The target is an antibiotic biosynthesis monooxygenase from Burkholderiales, possibly a single domain of it.

Target sequence: MQALVVEFRIYAPHIDAFAKAIVENARASREGEPGCRQFDVCRDPSDPSVFFLYELYDDEAAVQAHLQSPHFLQMNAATEDWVSAKTVWRRERIAP

Starting nanobody, numbered sequentially along the chain: QVQLVESGGGLAQAGGSLRLSCAASGRTIRLLNMAWFRQPPGKEREFVAAGHAGDGRTYYADSVKGRFTISRDNAKNTVYLQMNSLKPEDTAVYYCAAGEIHDGLPEEDFNYWGQGTQVTVSS

The two are predicted to dock like this:
């Protein structure tokens, strides 16, 4: 399985709107993508501007299907100017 | 959703220089992994250089290290490849690429591609 490990830092005025947008993107991914197995949205408990995502996909083709999906593209378009920093790493999950 | 348009290619003599530009639209390059690839005549497309969005780290193929420099101007939404000390083996179609995965270097980690610009280096 392929994991995407994502961290966002959000400009303070946009934190609540971003949280809503990213939670909807997570729901759309879990419900609408056959290859999306897990999509966790986490916040740093000491810094409300920091979000952490753990996303799990069947394979590389499923990762690419997510990155081309209408809900992913819509979330990026709506939130791009709210994001001060982003990191996205791809990892192979070898266990549980 | 992301369009990438390369320019600045052409004919150069060995030892010369060229600067390629890649204008992006649809998304800010500030949040994207940006790279240059090239396809020499009769060969597979190969990695040239990449620039990480967040920390400004850059990566180069061994064949171009010290001669080529990738840079970006976020205000102009444009990525550059400065090519110095050109060699005939640098002759290729050069492609600008952008990816959502920030630690990606292989072609499959890049989601958006330009049409390419021809660079020809004569001996």
């Amino acid at each position: 399985m392929q994991a995407l490990v994502v961290e966002f830092r959000i400009y303070a005025p946009h934190i609540d709107a971003f949280a809503k947008a990213i939670v909807e993107n997570a729901r759309a991914s879990r419900e609408g993508e056959p290859g999306c197995r897990q999509f966790d949205v986490c916040r740093d408990p000491s810094d409300p501007s920091v979000f952490f995502l753990y996303e799990l996909y069947d394979d590389e083709a499923a990762v690419q299907a997510h990155l081309q999906s209408p809900h992913f593209l819509q979330m990026n378009a709506a939130t791009e100017d709210w994001v001060s920093a982003k990191t996205v790493w791809r990892r192979e999950r070898i266990a549980p | 959703q992301v369009q990438l348009v390369e320019s600045g290619g052409g004919l150069a003599q060995a030892g010369g220089s060229l600067r390629l530009s890649c204008a992006a639209s649809g998304r800010t390059i500030r949040l994207l992994n940006m790279a240059w690839f090239r396809q020499p005549p009769g060969k597979e497309r190969e990695f040239v250089a990449a620039g990480h969005a967040g920390d400004g780290r850059t990566y180069y193929a061994d064949s171009v290290k010290g001669r080529f420099t990738i840079s970006r101007d976020n205000a102009k939404n444009t990525v550059y490849l400065q090519m110095n000390s050109l060699k005939p083996e640098d002759t290729a179609v050069y492609y600008c690429a952008a990816g959502e995965i920030h630690d990606g270097l292989p072609e499959e980690d890049f989601n958006y591609w330009g049409q390419g610009t021809q660079v020809t280096v004569s001996s």

All the structures and binding effects that follow come from computation rather than measurement.

What does I101V+D109Y do to the starting design? In the binder's CDR3 loop, Ile101 rests against the target's Leu4, Leu67 and Arg90, while Asp109 forms a salt bridge with Arg90 but lies near the like-charged Glu60.

Result: The variant comes out behind in the prediction. Val101 reaches only the target's Val88, and Tyr109 leans on Arg90 without a charge to pair with it. Either loss could be responsible.

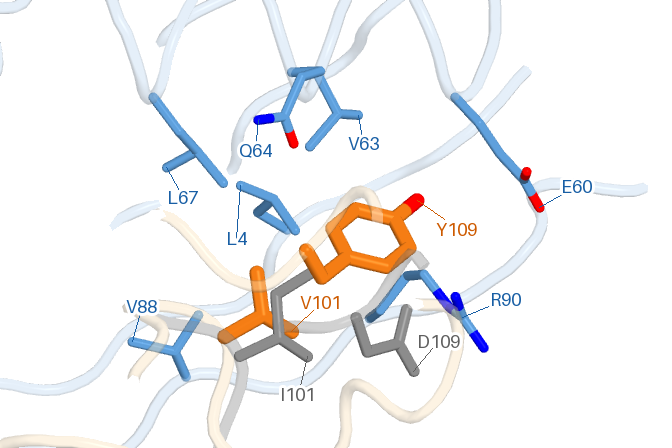
I101V+D109Y near the target's Leu4, Leu67, Val88 and Arg90, with old side chains gray, new ones orange and target residues blue. Throughout, dashed lines are the polar contacts of just the one model drawn; the text goes by what most predictions agree on, which may be fewer bonds.

How does D103S fare? The binder's Asp103, also in CDR3, lies against the target's Trp89 and pairs with Arg91.

Result: Predicted affinity decreases. Ser103 still touches Trp89, but the salt bridge is gone. A new one between the binder's Glu100 and the target's Lys86 apparently cannot replace it.

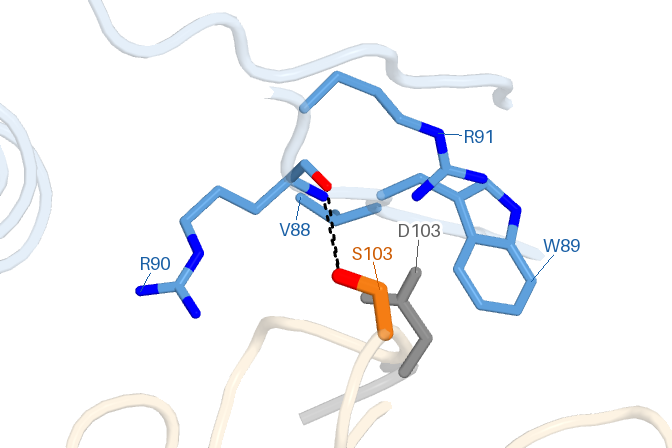
D103S beside the target's Trp89 and Arg91.

What happens with L31M+E108P? The binder's Leu31, in CDR1, touches the target's Val83, and the backbone of Glu108, in CDR3, hydrogen-bonds to the target's Gln64.

Result: Computed binding goes down sharply, and the binder cannot be placed reliably. Proline lacks a backbone NH and restricts loop shape, which may matter here, though the methionine could share the blame.

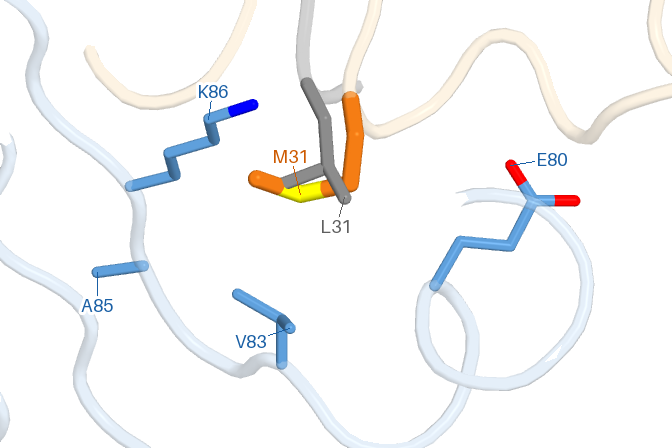
L31M near the target's Glu80, Val83 and Lys86.

And H102S? The binder's His102 lies along a target strand, touching Lys86, Thr87 and Val88. It hydrogen-bonds to the Lys86 backbone and pairs backbone to backbone with Val88.

Result: The swap is predicted to be beneficial, and this variant becomes the current lead. Ser102 keeps the backbone pairing and adds its own hydrogen bond to the Val88 backbone. A small hydroxyl side chain seems to suit this strand edge, even though the binder's Ile101 loses touch with Leu4 and Leu67.

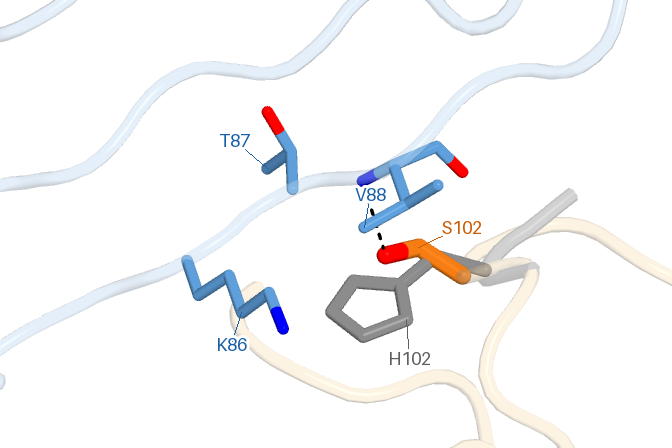
H102S along the target's Lys86, Thr87 and Val88.

What follows from I101T? In the current lead, the binder's Ile101 rests on the target's Arg90.

Result: Predicted affinity decreases greatly, and no dependable complex emerges. Threonine is branched like isoleucine but smaller and polar, so nonpolar bulk may be needed to seat the loop.

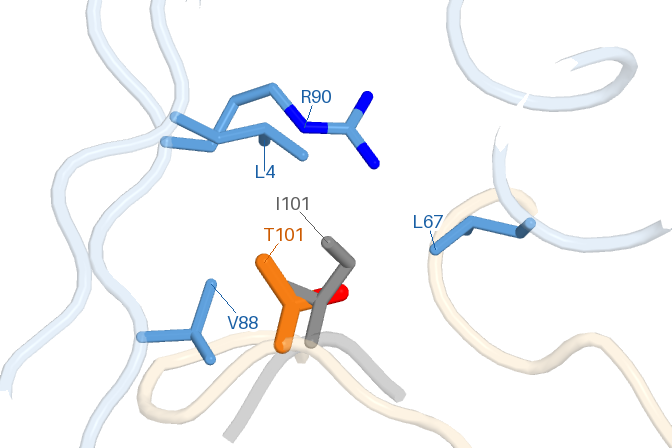
I101T among the target's Leu4, Leu67, Val88 and Arg90.

Where does S102Y lead? The binder's Ser102 touches the target's Thr87 and Val88, bonding to the Val88 backbone through both its main chain and its hydroxyl.

Result: The variant comes out far behind in the prediction. Tyr102 keeps the backbone pairing and reaches the target's Trp89, but loses the side-chain bond. Its hydroxyl probably sits too far out to do serine's job.

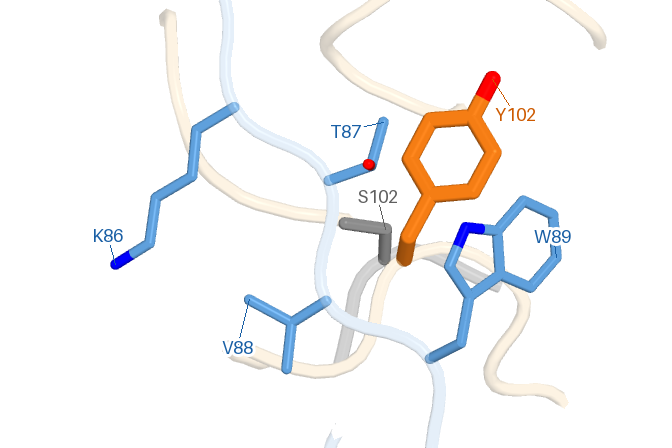
S102Y beside the target's Thr87, Val88 and Trp89.

How about I101F, which puts an aromatic ring where the binder's isoleucine meets the target's Arg90?

Result: Computed binding goes down. Phe101 touches the target's Leu4, Val63 and Val88 as well as Arg90, yet the binder's Glu108 loses its backbone bond to Gln64. Together with the threonine, this suggests that shape matters here alongside nonpolar character.

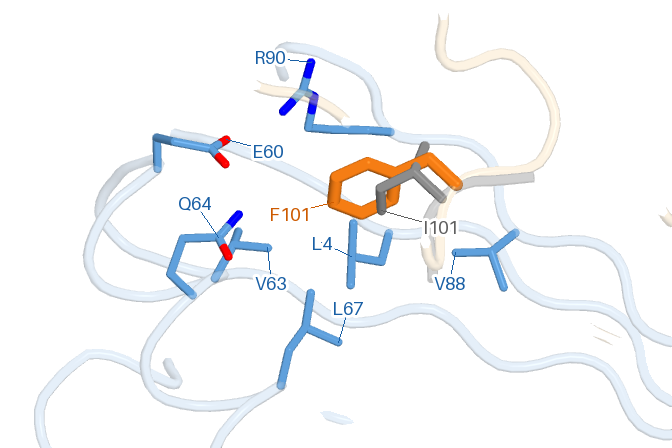
I101F near the target's Leu4, Val63, Val88 and Arg90.

What does I101D+S102A+D103E bring? These neighboring binder residues contact the target's Arg90, then Thr87 and Val88, then Trp89 and Arg91, respectively.

Result: The combination is predicted to be strongly deleterious. Asp101 bonds to the Arg90 backbone and Glu103 keeps the Arg91 salt bridge, but Ala102 has no hydroxyl for Val88. The binder's Glu100 also leaves the target's Leu67 and Phe72, and Glu108 loses its bond to Gln64. The loop appears to shift, with no single swap clearly at fault.

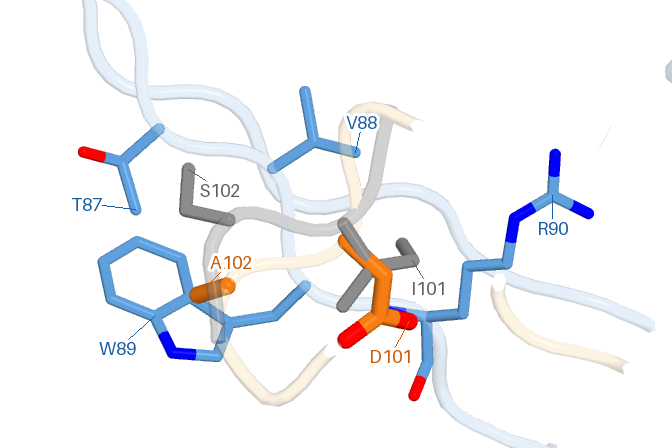
S102A and I101D near the target's Val88, Trp89 and Arg90, with the old binder laid onto the new pose.

What comes of E108Y+N111Q? Both binder residues hydrogen-bond to Gln64 on a target helix, Glu108 through its backbone.

Result: Predicted affinity increases, making this the current lead. Both bonds to Gln64 survive. Tyr108 also lies against the target's Glu60 and Arg90 and hydrogen-bonds to the latter, while the longer Gln111 reaches Leu67. Added packing and one less acid near Glu60 are plausible reasons, but the swaps cannot be credited separately.

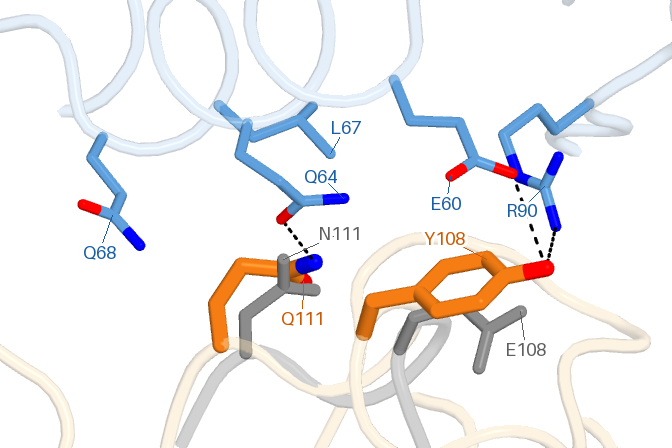
E108Y+N111Q facing the target's Glu60, Gln64, Leu67 and Arg90.

What if charges give way to amides in R30Q+E100Q+D109N? The binder's Arg30, in CDR1, bonds to the target backbone at Val83 and Ser84. Glu100 rests on the target's Leu67 and Phe72, and Asp109 pairs with Arg90.

Result: Computed binding goes down steeply, with no trustworthy docking arrangement. Losing arginine's backbone bonds or aspartate's salt bridge could each contribute.

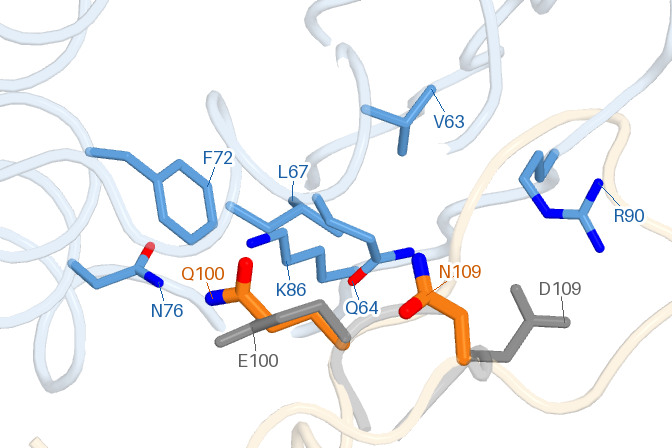
E100Q and D109N near the target's Leu67, Phe72 and Arg90, with the variant laid onto the earlier design's pose.

How does D109W fare by itself, given that the binder's Asp109 forms a salt bridge with the target's Arg90?

Result: It comes out behind in the prediction. Trp109 spreads over the target's Glu60, Val63, Gln64 and Arg90, but the salt bridge disappears, and the binder's Ile101 and Tyr108 stop packing on Arg90. In this setting, the broader contact seems not to repay those losses.

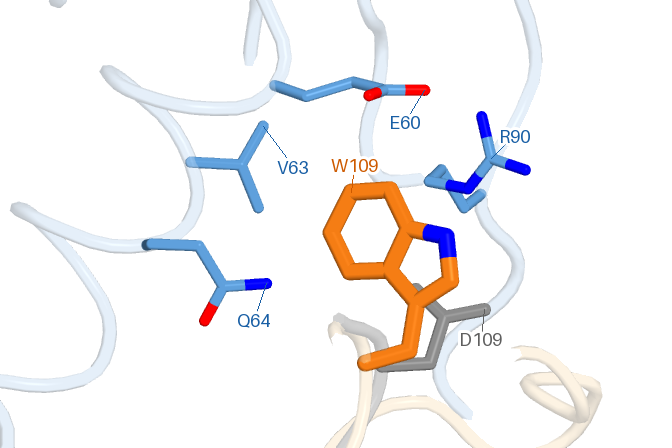
D109W against the target's Glu60, Val63, Gln64 and Arg90.

What about S102G+D103Y+Y108V? The binder's Ser102 bonds to the target's Val88, Asp103 pairs with Arg91, and Tyr108 contacts Glu60, Gln64 and Arg90.

Result: Predicted affinity decreases by a wide margin. Gly102 only grazes Val88, Tyr103 meets Trp89 without a salt bridge, and Val108 stays by Glu60 and Gln64 but misses Arg90. Several links to the target strand vanish together, which likely explains the drop.

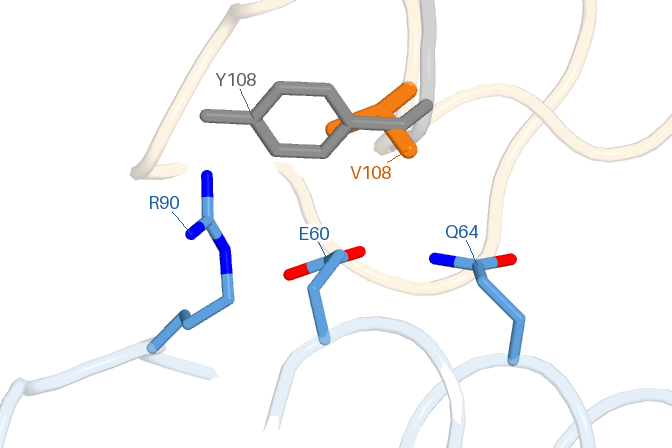
Y108V near the target's Glu60, Gln64 and Arg90.

What does R30S do alone? The binder's Arg30 hydrogen-bonds to the backbone of the target's Val83 and Ser84.

Result: This single swap is predicted to be highly deleterious, leaving the binder's position uncertain. Arginine's long reach and its ability to donate hydrogen bonds to backbone carbonyls probably anchor CDR1.

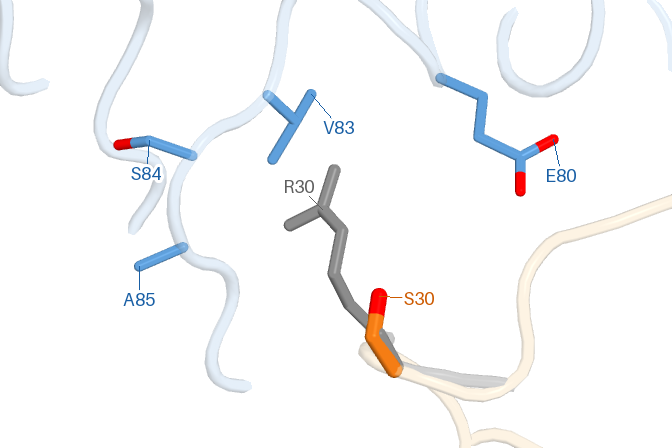
R30S near the target's Glu80, Val83 and Ser84, with the variant laid onto the earlier design's pose.

How does E100Y+D109W turn out? The binder's Glu100 sits on the target's nonpolar Leu67 and Phe72, and Asp109 pairs with Arg90.

Result: Computed binding goes down markedly. Tyr100 touches Phe72 and Asn76 but not Leu67, and Trp109 touches only Arg90. The salt bridge seems to be surrendered without either ring settling well.

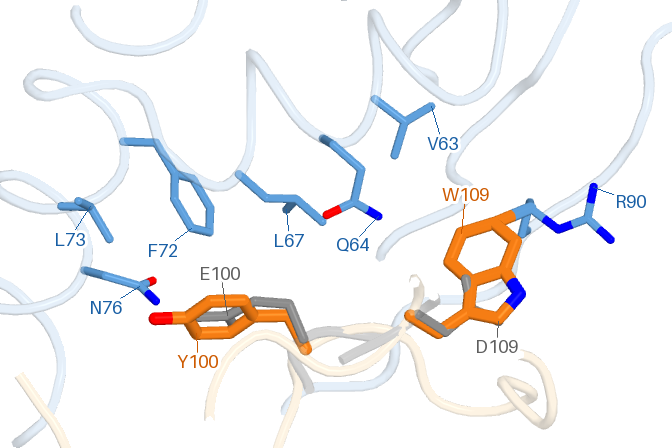
E100Y+D109W near the target's Leu67, Phe72, Asn76 and Arg90.

And E100Y+P106E+D109W? The binder's Glu100 and Asp109 start from the same contacts, while Pro106, also in CDR3, just brushes the target's Arg90.

Result: The variant comes out ahead in the prediction and becomes the current lead. Tyr100 now covers the target's Leu67, Phe72 and Leu73, and Trp109 spans Glu60, Val63, Gln64 and Arg90. Only P106E separates this from the previous variant, yet Glu106 makes no lasting contact with the target. Its effect is presumably indirect, perhaps freeing the loop so that both rings can settle.

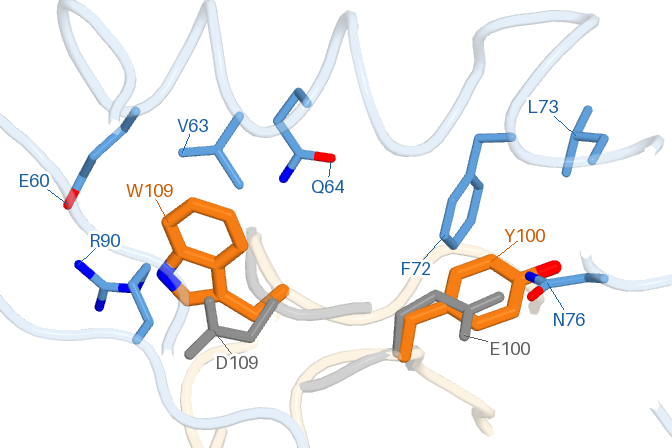
E100Y and D109W near the target's Glu60, Val63, Phe72, Leu73 and Arg90.

What happens with R30Y+I101W? The binder's Arg30 now bonds to the target backbone at Glu80 and Val83, and Ile101 rests on Leu67.

Result: Predicted affinity decreases sharply, and no convincing bound arrangement is found. Tyrosine cannot reproduce arginine's hydrogen bonding, and tryptophan may crowd the loop. Either could suffice.

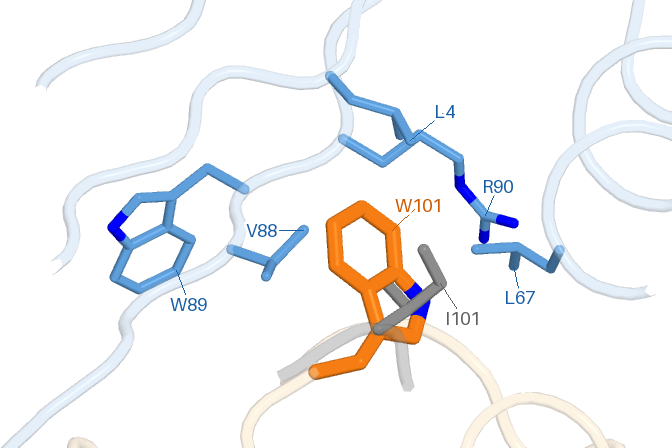
I101W near the target's Leu4, Leu67, Val88 and Arg90.

Where does D103L+Y108W land? The binder's Asp103 touches the target's Trp89 and pairs with Arg91, while Tyr108 lies on Glu60 and Gln64, bonding to the latter through its backbone.

Result: It comes out well behind in the prediction. Trp108 keeps the tyrosine's contacts, but Leu103 retains only Trp89, and packing thins at the binder's Tyr100, Ser102 and Trp109. The missing salt bridge fits the D103S outcome, though the larger ring may also contribute.

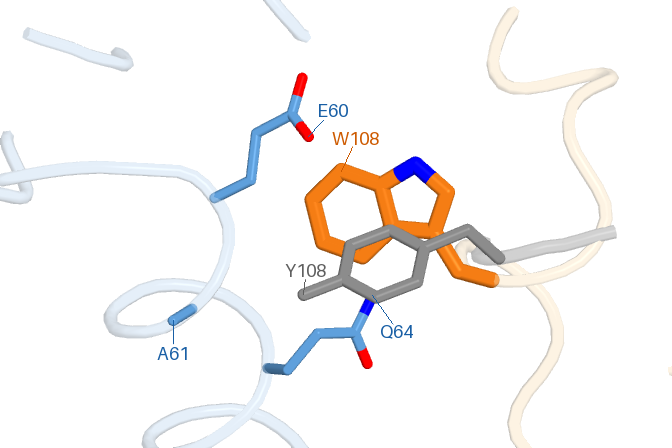
Y108W beside the target's Glu60, Ala61 and Gln64.

What is the effect of Y100F, which removes only a hydroxyl? The binder's Tyr100 lies against the target's Leu67, Phe72 and Leu73.

Result: Computed binding goes down a long way. Phe100 keeps Leu67 and Phe72 but loses Leu73. The hydroxyl may extend or orient the ring, but it has no identified hydrogen bond, and the contacts do not fully explain so large a drop.

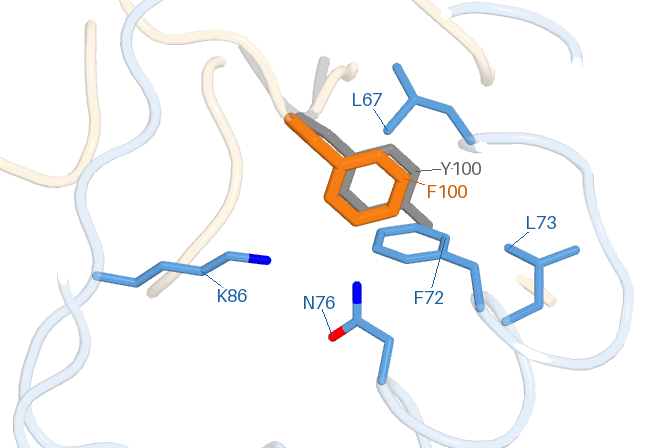
Y100F near the target's Leu67, Phe72 and Leu73.

What does R27G+R30T+D103S do? The binder's Arg27, in CDR1, touches the target's Ala77 and forms a salt bridge with Glu80. Arg30 bonds to the backbone of Glu80 and Val83, and Asp103 pairs with Arg91.

Result: The combination is predicted to be severely deleterious, with no reliable placement of the binder. Polar anchors are probably lost from both loops, in line with the earlier single swaps at 30 and 103. The share due to R27G is unknown.

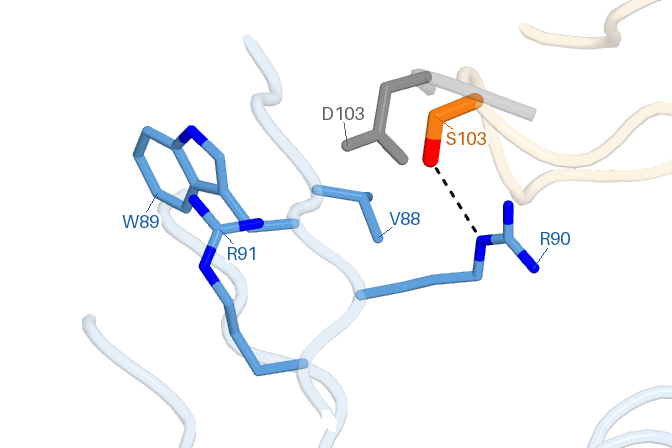
D103S beside the target's Trp89, Arg90 and Arg91.

The best design overall carries E100Y+H102S+P106E+E108Y+D109W+N111Q. It comes out far ahead of the start in the prediction, and its interface is modelled with confidence.

Final sequence: QVQLVESGGGLAQAGGSLRLSCAASGRTIRLLNMAWFRQPPGKEREFVAAGHAGDGRTYYADSVKGRFTISRDNAKNTVYLQMNSLKPEDTAVYYCAAGYISDGLEEYWFQYWGQGTQVTVSS

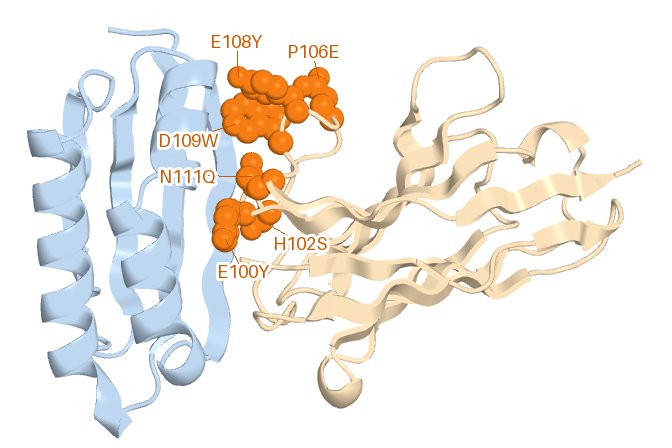
The whole final complex, with the target pale blue, the binder pale orange and side chains that differ from the start as orange spheres.

So what does this target want from a binder? In CDR1, the predictions favor a long hydrogen-bond donor, Arg30, for the target backbone around Glu80 and Val83. Beside it, Arg27 pairs with Glu80 and Leu31 covers Val83, though neither was changed alone. Along the target strand, they favor a small hydroxyl side chain, Ser102, at Val88 and an acid, Asp103, facing Arg91.

Against the target helices, the predictions favor tyrosine at binder position 100 over Leu67, Phe72 and Leu73, and the mid-sized, nonpolar Ile101 next to it. Tyr108 and Trp109 cover the surface around Glu60 and Gln64, while Gln111 hydrogen-bonds to Gln64. The rings at 100 and 109 come out ahead only when accompanied by P106E.

The predictions argue against replacing Arg30, removing the charge at 103, putting a ring at 102, making 101 polar or aromatic, and dropping the hydroxyl of Tyr100. Extra contact often fails to raise computed binding when it costs an existing hydrogen bond or salt bridge.